# Nanobody variants against a peptidyl-prolyl cis-trans isomerase

Target, a peptidyl-prolyl cis-trans isomerase: MITLHTNHGDITLELNHELAPITAENFVQYCKDGFYDNTLFHRVIDGFMIQGGGMTSGLREKPTRATIQNEANNGLSNAVGTIAMARTMEPHSASSQFFININNNTFLDFKSEDMNGWGYCVFGKVTEGMDVVNKIKGVSTGSMGMHQDVPLEEVIITGTTIAE

Starting nanobody, numbered sequentially along the chain: QVQLQESGGGLVQAGGSLRLSCAASAAIFSFDIMGWYRQAPGKERAAAAAASPNGQTYAADSVKGRFTISRDNAKNTVYLQMNSLKPEDTAVYYCAAIDLRRSGPAYWGQGTQVTVSS

Predicted complex (target, then binder):
Amino acid sequence: MITLHTNHGDITLELNHELAPITAENFVQYCKDGFYDNTLFHRVIDGFMIQGGGMTSGLREKPTRATIQNEANNGLSNAVGTIAMARTMEPHSASSQFFININNNTFLDFKSEDMNGWGYCVFGKVTEGMDVVNKIKGVSTGSMGMHQDVPLEEVIITGTTIAE
Amino acid sequence: QVQLQESGGGLVQAGGSLRLSCAASAAIFSFDIMGWYRQAPGKERAAAAAASPNGQTYAADSVKGRFTISRDNAKNTVYLQMNSLKPEDTAVYYCAAIDLRRSGPAYWGQGTQVTVSS
């Protein structure tokens, strides 16, 4: 169980170590490192998802660990309340950034092992704090430089807790 | 600034058809997801259909077999052909361009109203 502490409240996650073992361990390692401390939910799209875990105040990117293989072919769906890895256009390029689905985004699911079919790896779900996620999805957003859908008042992950 | 422009909405009788269009700038037309979302009054926005740059498509179960998304690369335009429309399809339909593969931006059109009368 991992809790994201935010300035809007706590979000508690259950990770799927069975179906997404590499992805779940990668996320736990970032939490152990304190990597997510003072990172933002920097991209908030009501009706779609909230995304964070890579940028600090002023949209400054943090250097990450090595990328991981995409485990999206695990049968998990981008259903509401699930957490999944963001990545580049390369299927096997996720590192620290993640998003929480606030709708059933099944068009993001694995379809085939090609550039356009890999989809986005679900590796867990929110078990407590969907009310916090629902607050965050509704914040006012705007542009900051080249970035769109940026919360006008920063939504900050102040820390993480790993339950033993 | 608007980078996507929807058109083709309107009032239609149940069982009818409409074709929505979304014109995009060339800069965002190649995003890994071009799609249509819809939002009925008091409901959350939900995905209806999506297309990849290579023409691979997806449709939500609620519209599968009735809605078809297509792309015209020469015009930087995506279309949503909506057939066998039902009153529950009444919503504002938004074109979206999403570069989630790059952890990058999403752009949304201003929306076009589709109203299906019984």

Every structure and outcome here is a computed prediction, not a laboratory measurement.

## The binding loops

The first variant is D32E+I98V+A106P, in CDR1 and CDR3. The starting design, the initial running best, has no reliable pose, so the old residues' contacts are unknown. The binder is predicted to show roughly unchanged affinity. Its placement remains uncertain, and the substitutions are dropped.

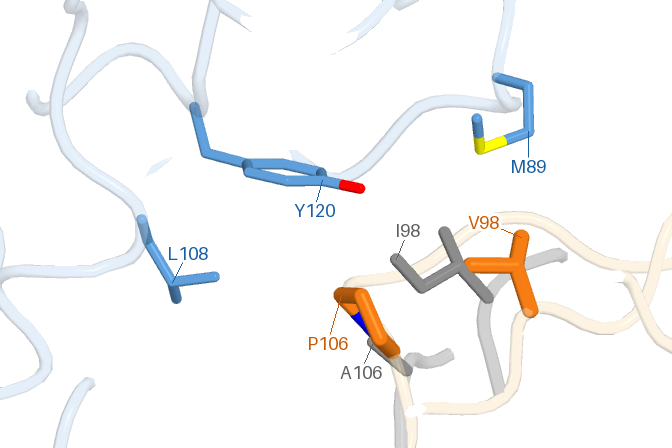
A106P and I98V near target M89, L108 and Y120, with old side chains gray, new ones orange and target residues blue. The close-ups each come from a single predicted structure, whose polar contacts are dashed; the description keeps to bonds found in a majority of the models.

A50D+R102V adds an acid to CDR2 and removes a positive charge from CDR3, again with no known contacts. Of the two designs, the running best is the better predicted binder. The variant has no settled pose to explain why.

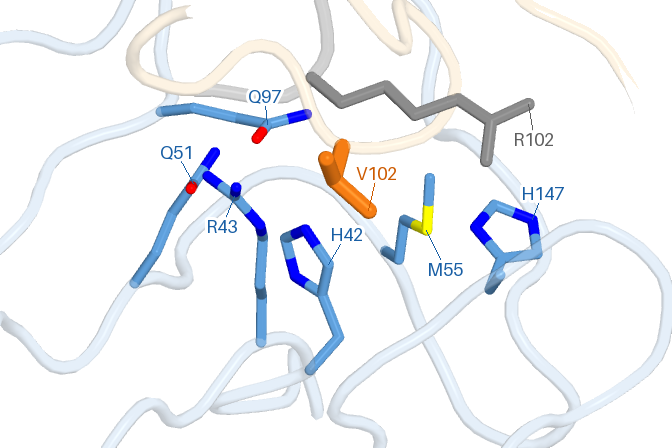
R102V near target R43, Q51 and Q97.

A106S adds a hydroxyl to a CDR3 alanine whose partners are unknown. The predicted hold on the target is tighter, and this becomes the running best. A defined pose emerges, with binder S106 hydrogen bonding to target R43 and D149, and through its backbone to target Q148. A small group that both donates and accepts hydrogen bonds probably suits these oppositely charged neighbours.

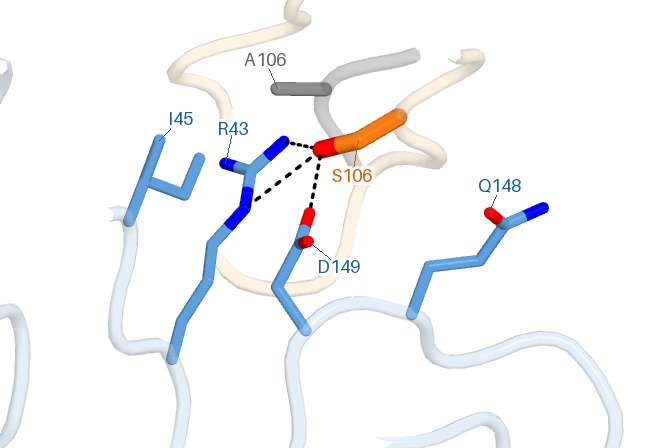
A106S with target R43, Q148 and D149.

## Around the target's short helix

F31I+I33F+N54Q changes CDR1 and CDR2. Binder F31 rests on target M89, and I33 on the target's helical F107 and L108. Binder N54 lies against target K111, N116 and G117, hydrogen bonding with the first two. The variant is expected to lose affinity relative to the running best. Its pose is unresolved, and either altered hydrophobic shapes or the longer amide could be responsible.

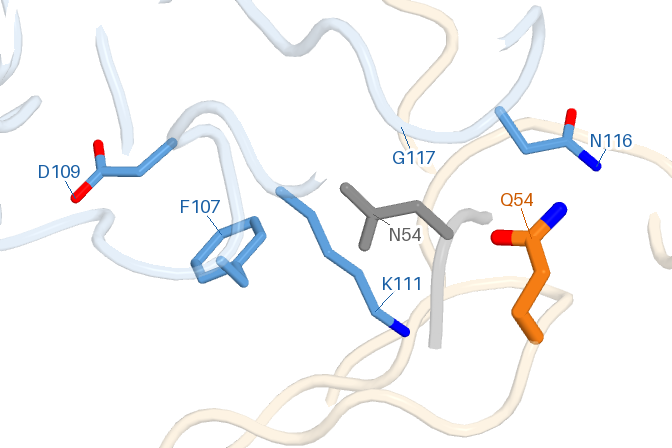
N54Q overlaid beside target K111, N116 and G117.

Next is Y58Q+R101S+P105R. In CDR2, Y58 packs against target N103, N104 and F107 and hydrogen bonds to N103. In CDR3, R101 touches target T88, and the P105 backbone bonds to target R43. The better predicted binder is the variant, which becomes the running best.

Binder Q58 keeps the F107 packing and hydrogen bonds to the T106 side chain and the backbones of target N104, T106 and F107. The binder's backbone bonds to target Q51 at S101 and still to R43 at R105. These bonds may outweigh two lost contacts, binder Y37 with target F48 and the S106 backbone with target Q148, though no substitution can be credited alone.

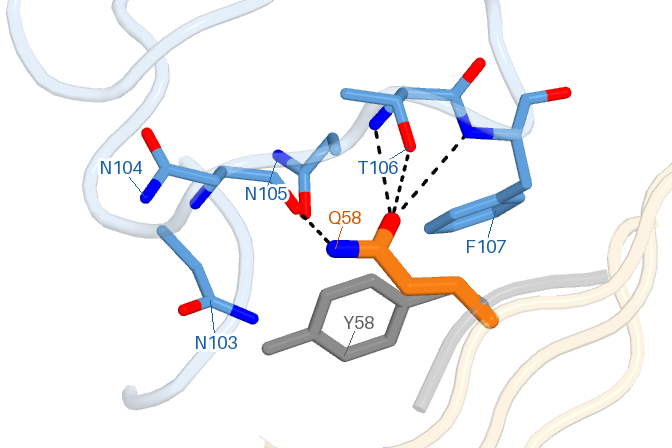
Y58Q with target N103, N104, T106 and F107.

## The hydrophobic pocket and the R43 edge

P53Y+L100R+S101H alters CDR2 and CDR3. Binder P53 touches target N116, and the S101 backbone bonds to target Q51. Binder L100 sits in a pocket of target F48, M49, F99, L108 and Y120, bonding backbone to backbone with target R87. The modelled hold is far looser, with no dependable pose. Charge in a nonpolar pocket is a plausible cause, although two bulky rings arrive with it.

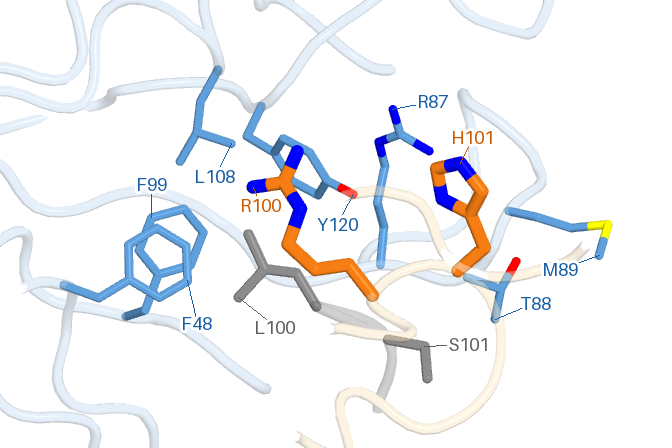
L100R and S101H overlaid near target F48, R87, F99 and Y120.

L100V+G104W+R105W shortens the pocket leucine and replaces two CDR3 residues whose backbones bond to target R43. A large loss in affinity is predicted, and the pose becomes uncertain. Valine may underfill the pocket, or the tryptophans may distort the backbone facing R43.

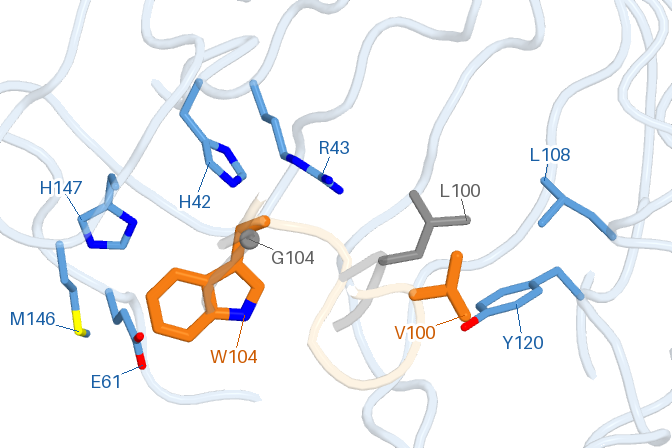
L100V and G104W with target R43, L108, Y120 and M146.

In A51Y+S52I+R105Y, binder A51 only grazes target F107, S52 packs against it and bonds to its backbone, and the R105 backbone bonds to target R43. The running best is by far the better predicted binder. The variant cannot be placed reliably, perhaps because added bulk crowds CDR2 against the helix.

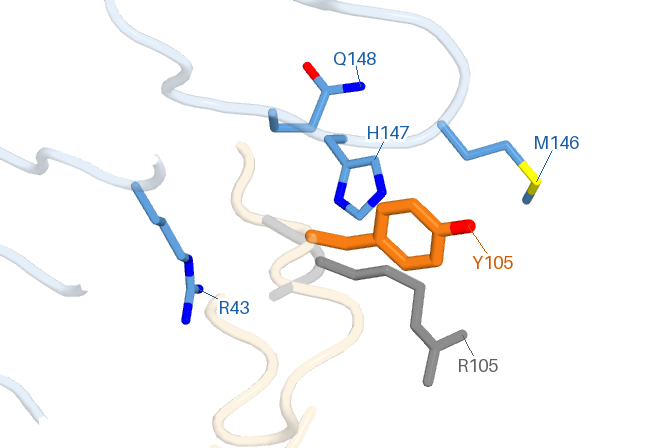
R105Y with target R43, M146 and H147.

F31I+S106V replaces the binder's ring on target M89 and the hydroxyl bonded to target R43 and D149. The computed hold is much looser, and no clear pose remains. Valine cannot make those side-chain hydrogen bonds, but F31I may also contribute.

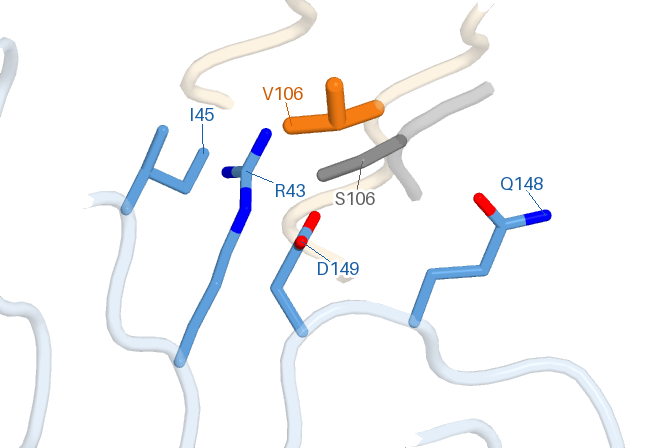
S106V with target R43, I45 and D149.

L100R alone replaces the leucine among target F48, M49, F99, L108 and Y120. Predicted affinity falls far below that of the running best, and the pose is lost. This substitution is therefore sufficient for a large loss, probably because the pocket favors leucine's shape and offers little to compensate a buried charge.

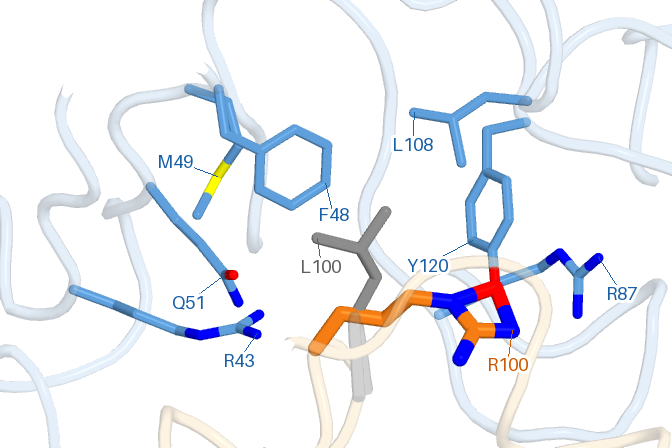
L100R with target F48, M49, L108 and Y120.

A51V+D99E+S106D changes the binder's light touch on target F107, a residue whose backbone bonds to target R43, and the serine bridging R43 and D149. The running best is again the better predicted binder. Binder V51 makes no stable contact, while E99 keeps the backbone bond. Binder D106 forms a salt bridge with target R43 and packs on Q148, but lies close to target D149, where repulsion may cancel the benefit.

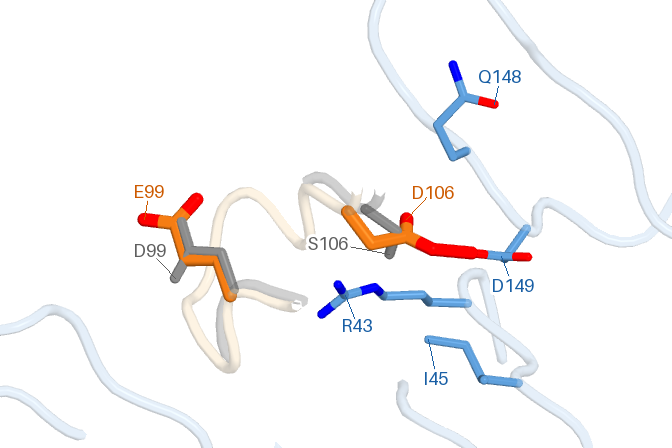
S106D and D99E with target R43, Q148 and D149.

L100I+R102W+R105L changes the pocket leucine and two CDR3 arginines. Binder R102 hydrogen bonds to target S95, packs on target Q97 and bonds to it through the backbone, while the R105 backbone bonds to target R43. The predicted hold is looser.

Binder I100 stays in the pocket but loses target M49 and the R87 bond. Binder W102 takes over that backbone bond and packs on target T88 and Q97, without the arginine's hydrogen bonds, and L105 keeps the R43 bond. A poorer pocket fit or the lost polar contacts could explain the drop.

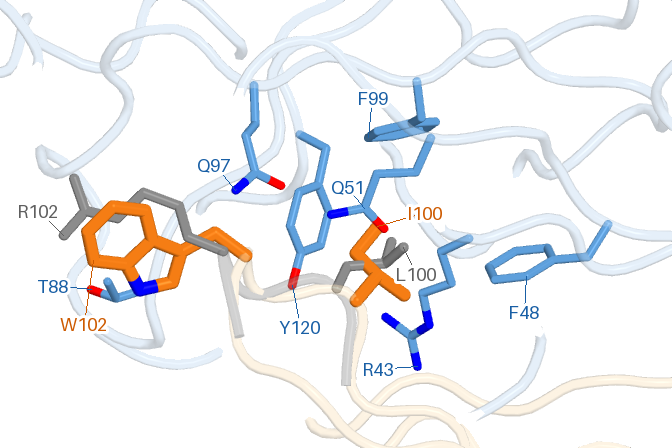
L100I and R102W with target F48, T88, Q97 and F99.

## Loop contacts around the pocket

In Q56N+D99S+R102P, binder Q56 of CDR2 packs on target F107 and K111 and bonds to the backbones of target F107 and D109. The D99 backbone bonds to target R43, and binder R102 engages target S95 and Q97. The variant is predicted to gain greatly in affinity and becomes the running best.

Binder N56 retains the F107 packing and D109 bond, and S99 the R43 bond. Binder P102 gives up S95 but packs on target R87, T88 and Q97, keeping the backbone bond to Q97. Proline may stiffen the loop, and it suits an enzyme that acts on prolyl bonds, but its share of the gain is not isolated.

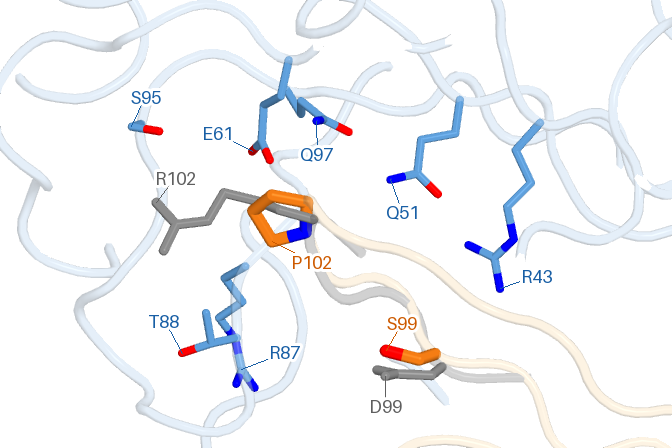
R102P and D99S with target R43, R87, T88 and Q97.

D32S+N54G shrinks two binder residues. D32 packs against and hydrogen bonds to target Y120. N54 lies on target K111, N116 and G117, with its backbone bonded to K111. The better predicted binder is the variant, now the running best.

Binder S32 has no persistent contact, and S52 loses its contacts with target F107. Binder G54 keeps the K111 bond and adds a backbone-to-backbone bond with target N116. Glycine may let the turn sit closer, or removing an acid beside the pocket may help.

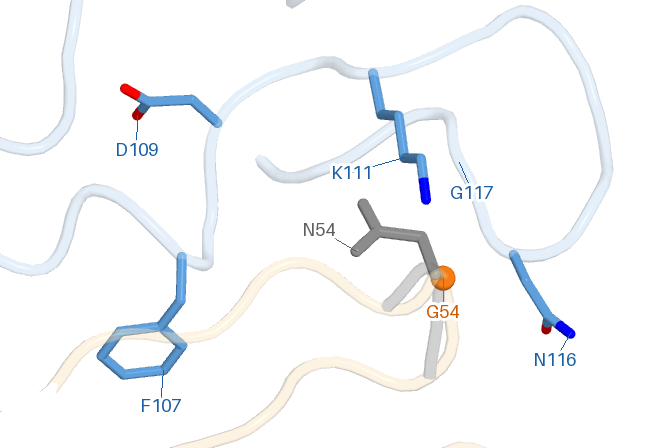
N54G with target K111, N116 and G117.

F31M+G54T+S103D replaces the binder's ring on target M89, the glycine bonded to target K111 and N116, and a CDR3 serine hydrogen bonded to target E61. The modelled hold is far looser.

Binder M31 still packs on M89. Binder T54 touches N116 but loses both backbone bonds, and N56 loses its bond to target D109. Binder D103 leaves E61 and only brushes target M55 and H147. A disturbed CDR2 turn and repulsion between acids are both plausible causes.

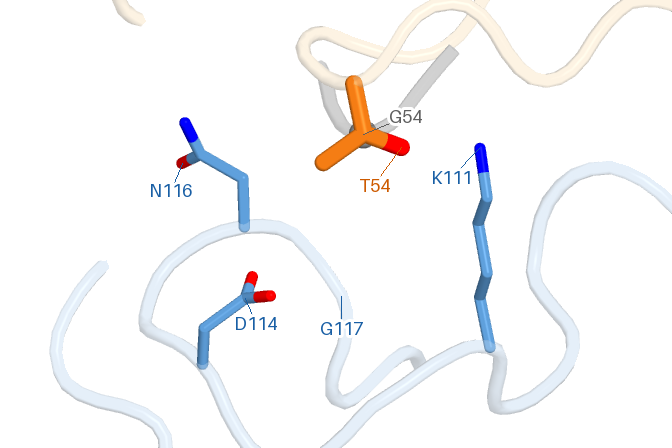
G54T with target K111, N116 and G117.

Q58R+L100F replaces the glutamine that bonds to target N104 and T106 and packs on F107, along with the pocket leucine. A large loss in affinity is predicted, with no trustworthy pose. Phenylalanine may overfill the pocket, or arginine may fail to reproduce the amide's hydrogen bonds.

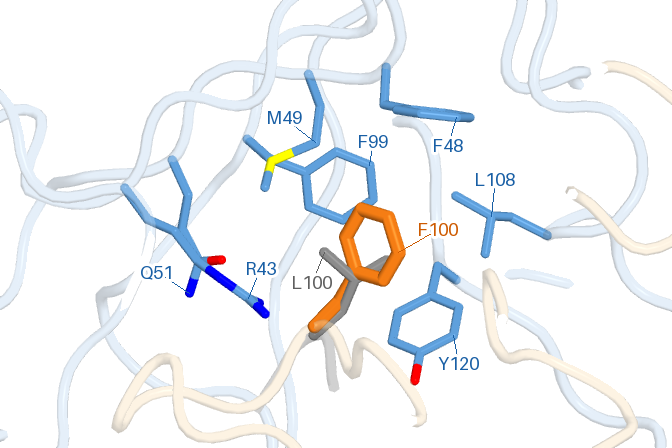
L100F with target F48, M49, F99 and Y120.

## What the target favors

The best design carries D32S+N54G+Q56N+Y58Q+D99S+R101S+R102P+P105R+A106S. It has a confidently modelled interface and is predicted to bind far better than the start.

Final sequence: QVQLQESGGGLVQAGGSLRLSCAASAAIFSFSIMGWYRQAPGKERAAAAAASPGGNTQAADSVKGRFTISRDNAKNTVYLQMNSLKPEDTAVYYCAAISLSPSGRSYWGQGTQVTVSS

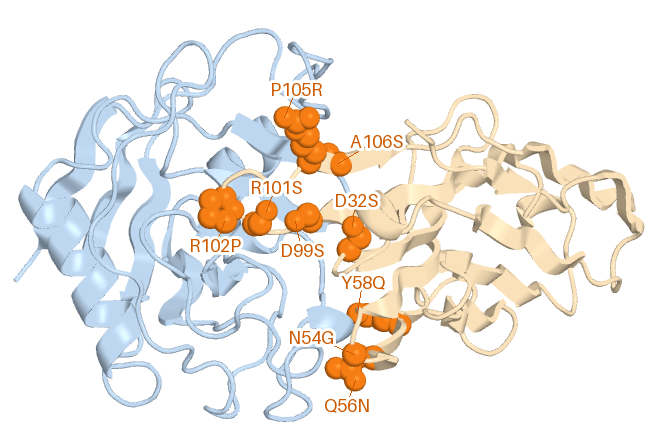
The whole final complex, with the target pale blue, the binder pale orange and side chains that differ from the start as orange spheres.

The predictions favor leucine at binder position 100, filling the pocket of target F48, M49, F99, L108 and Y120. Arginine alone is strongly disfavored there, and every variant containing valine, isoleucine or phenylalanine at that position also fares worse.

Elsewhere in CDR3, they favor serine at 106 beside target D149, the only gain traced to a single substitution. The best design also has proline at 102 against target R87 and Q97, serine at 103 facing target E61, and backbone bonds from 99 and 105 to target R43 and from 101 to target Q51.

Around the target's helix, the favored combination is glycine at binder 54, amides at 56 and 58 that bond to the target's backbone, and isoleucine at 33 against target F107 and L108. Binder F31 covers target M89. On the evidence of combined substitutions only, the predictions discourage extra bulk at binder positions 51 to 54 and acids facing target E61 or D149.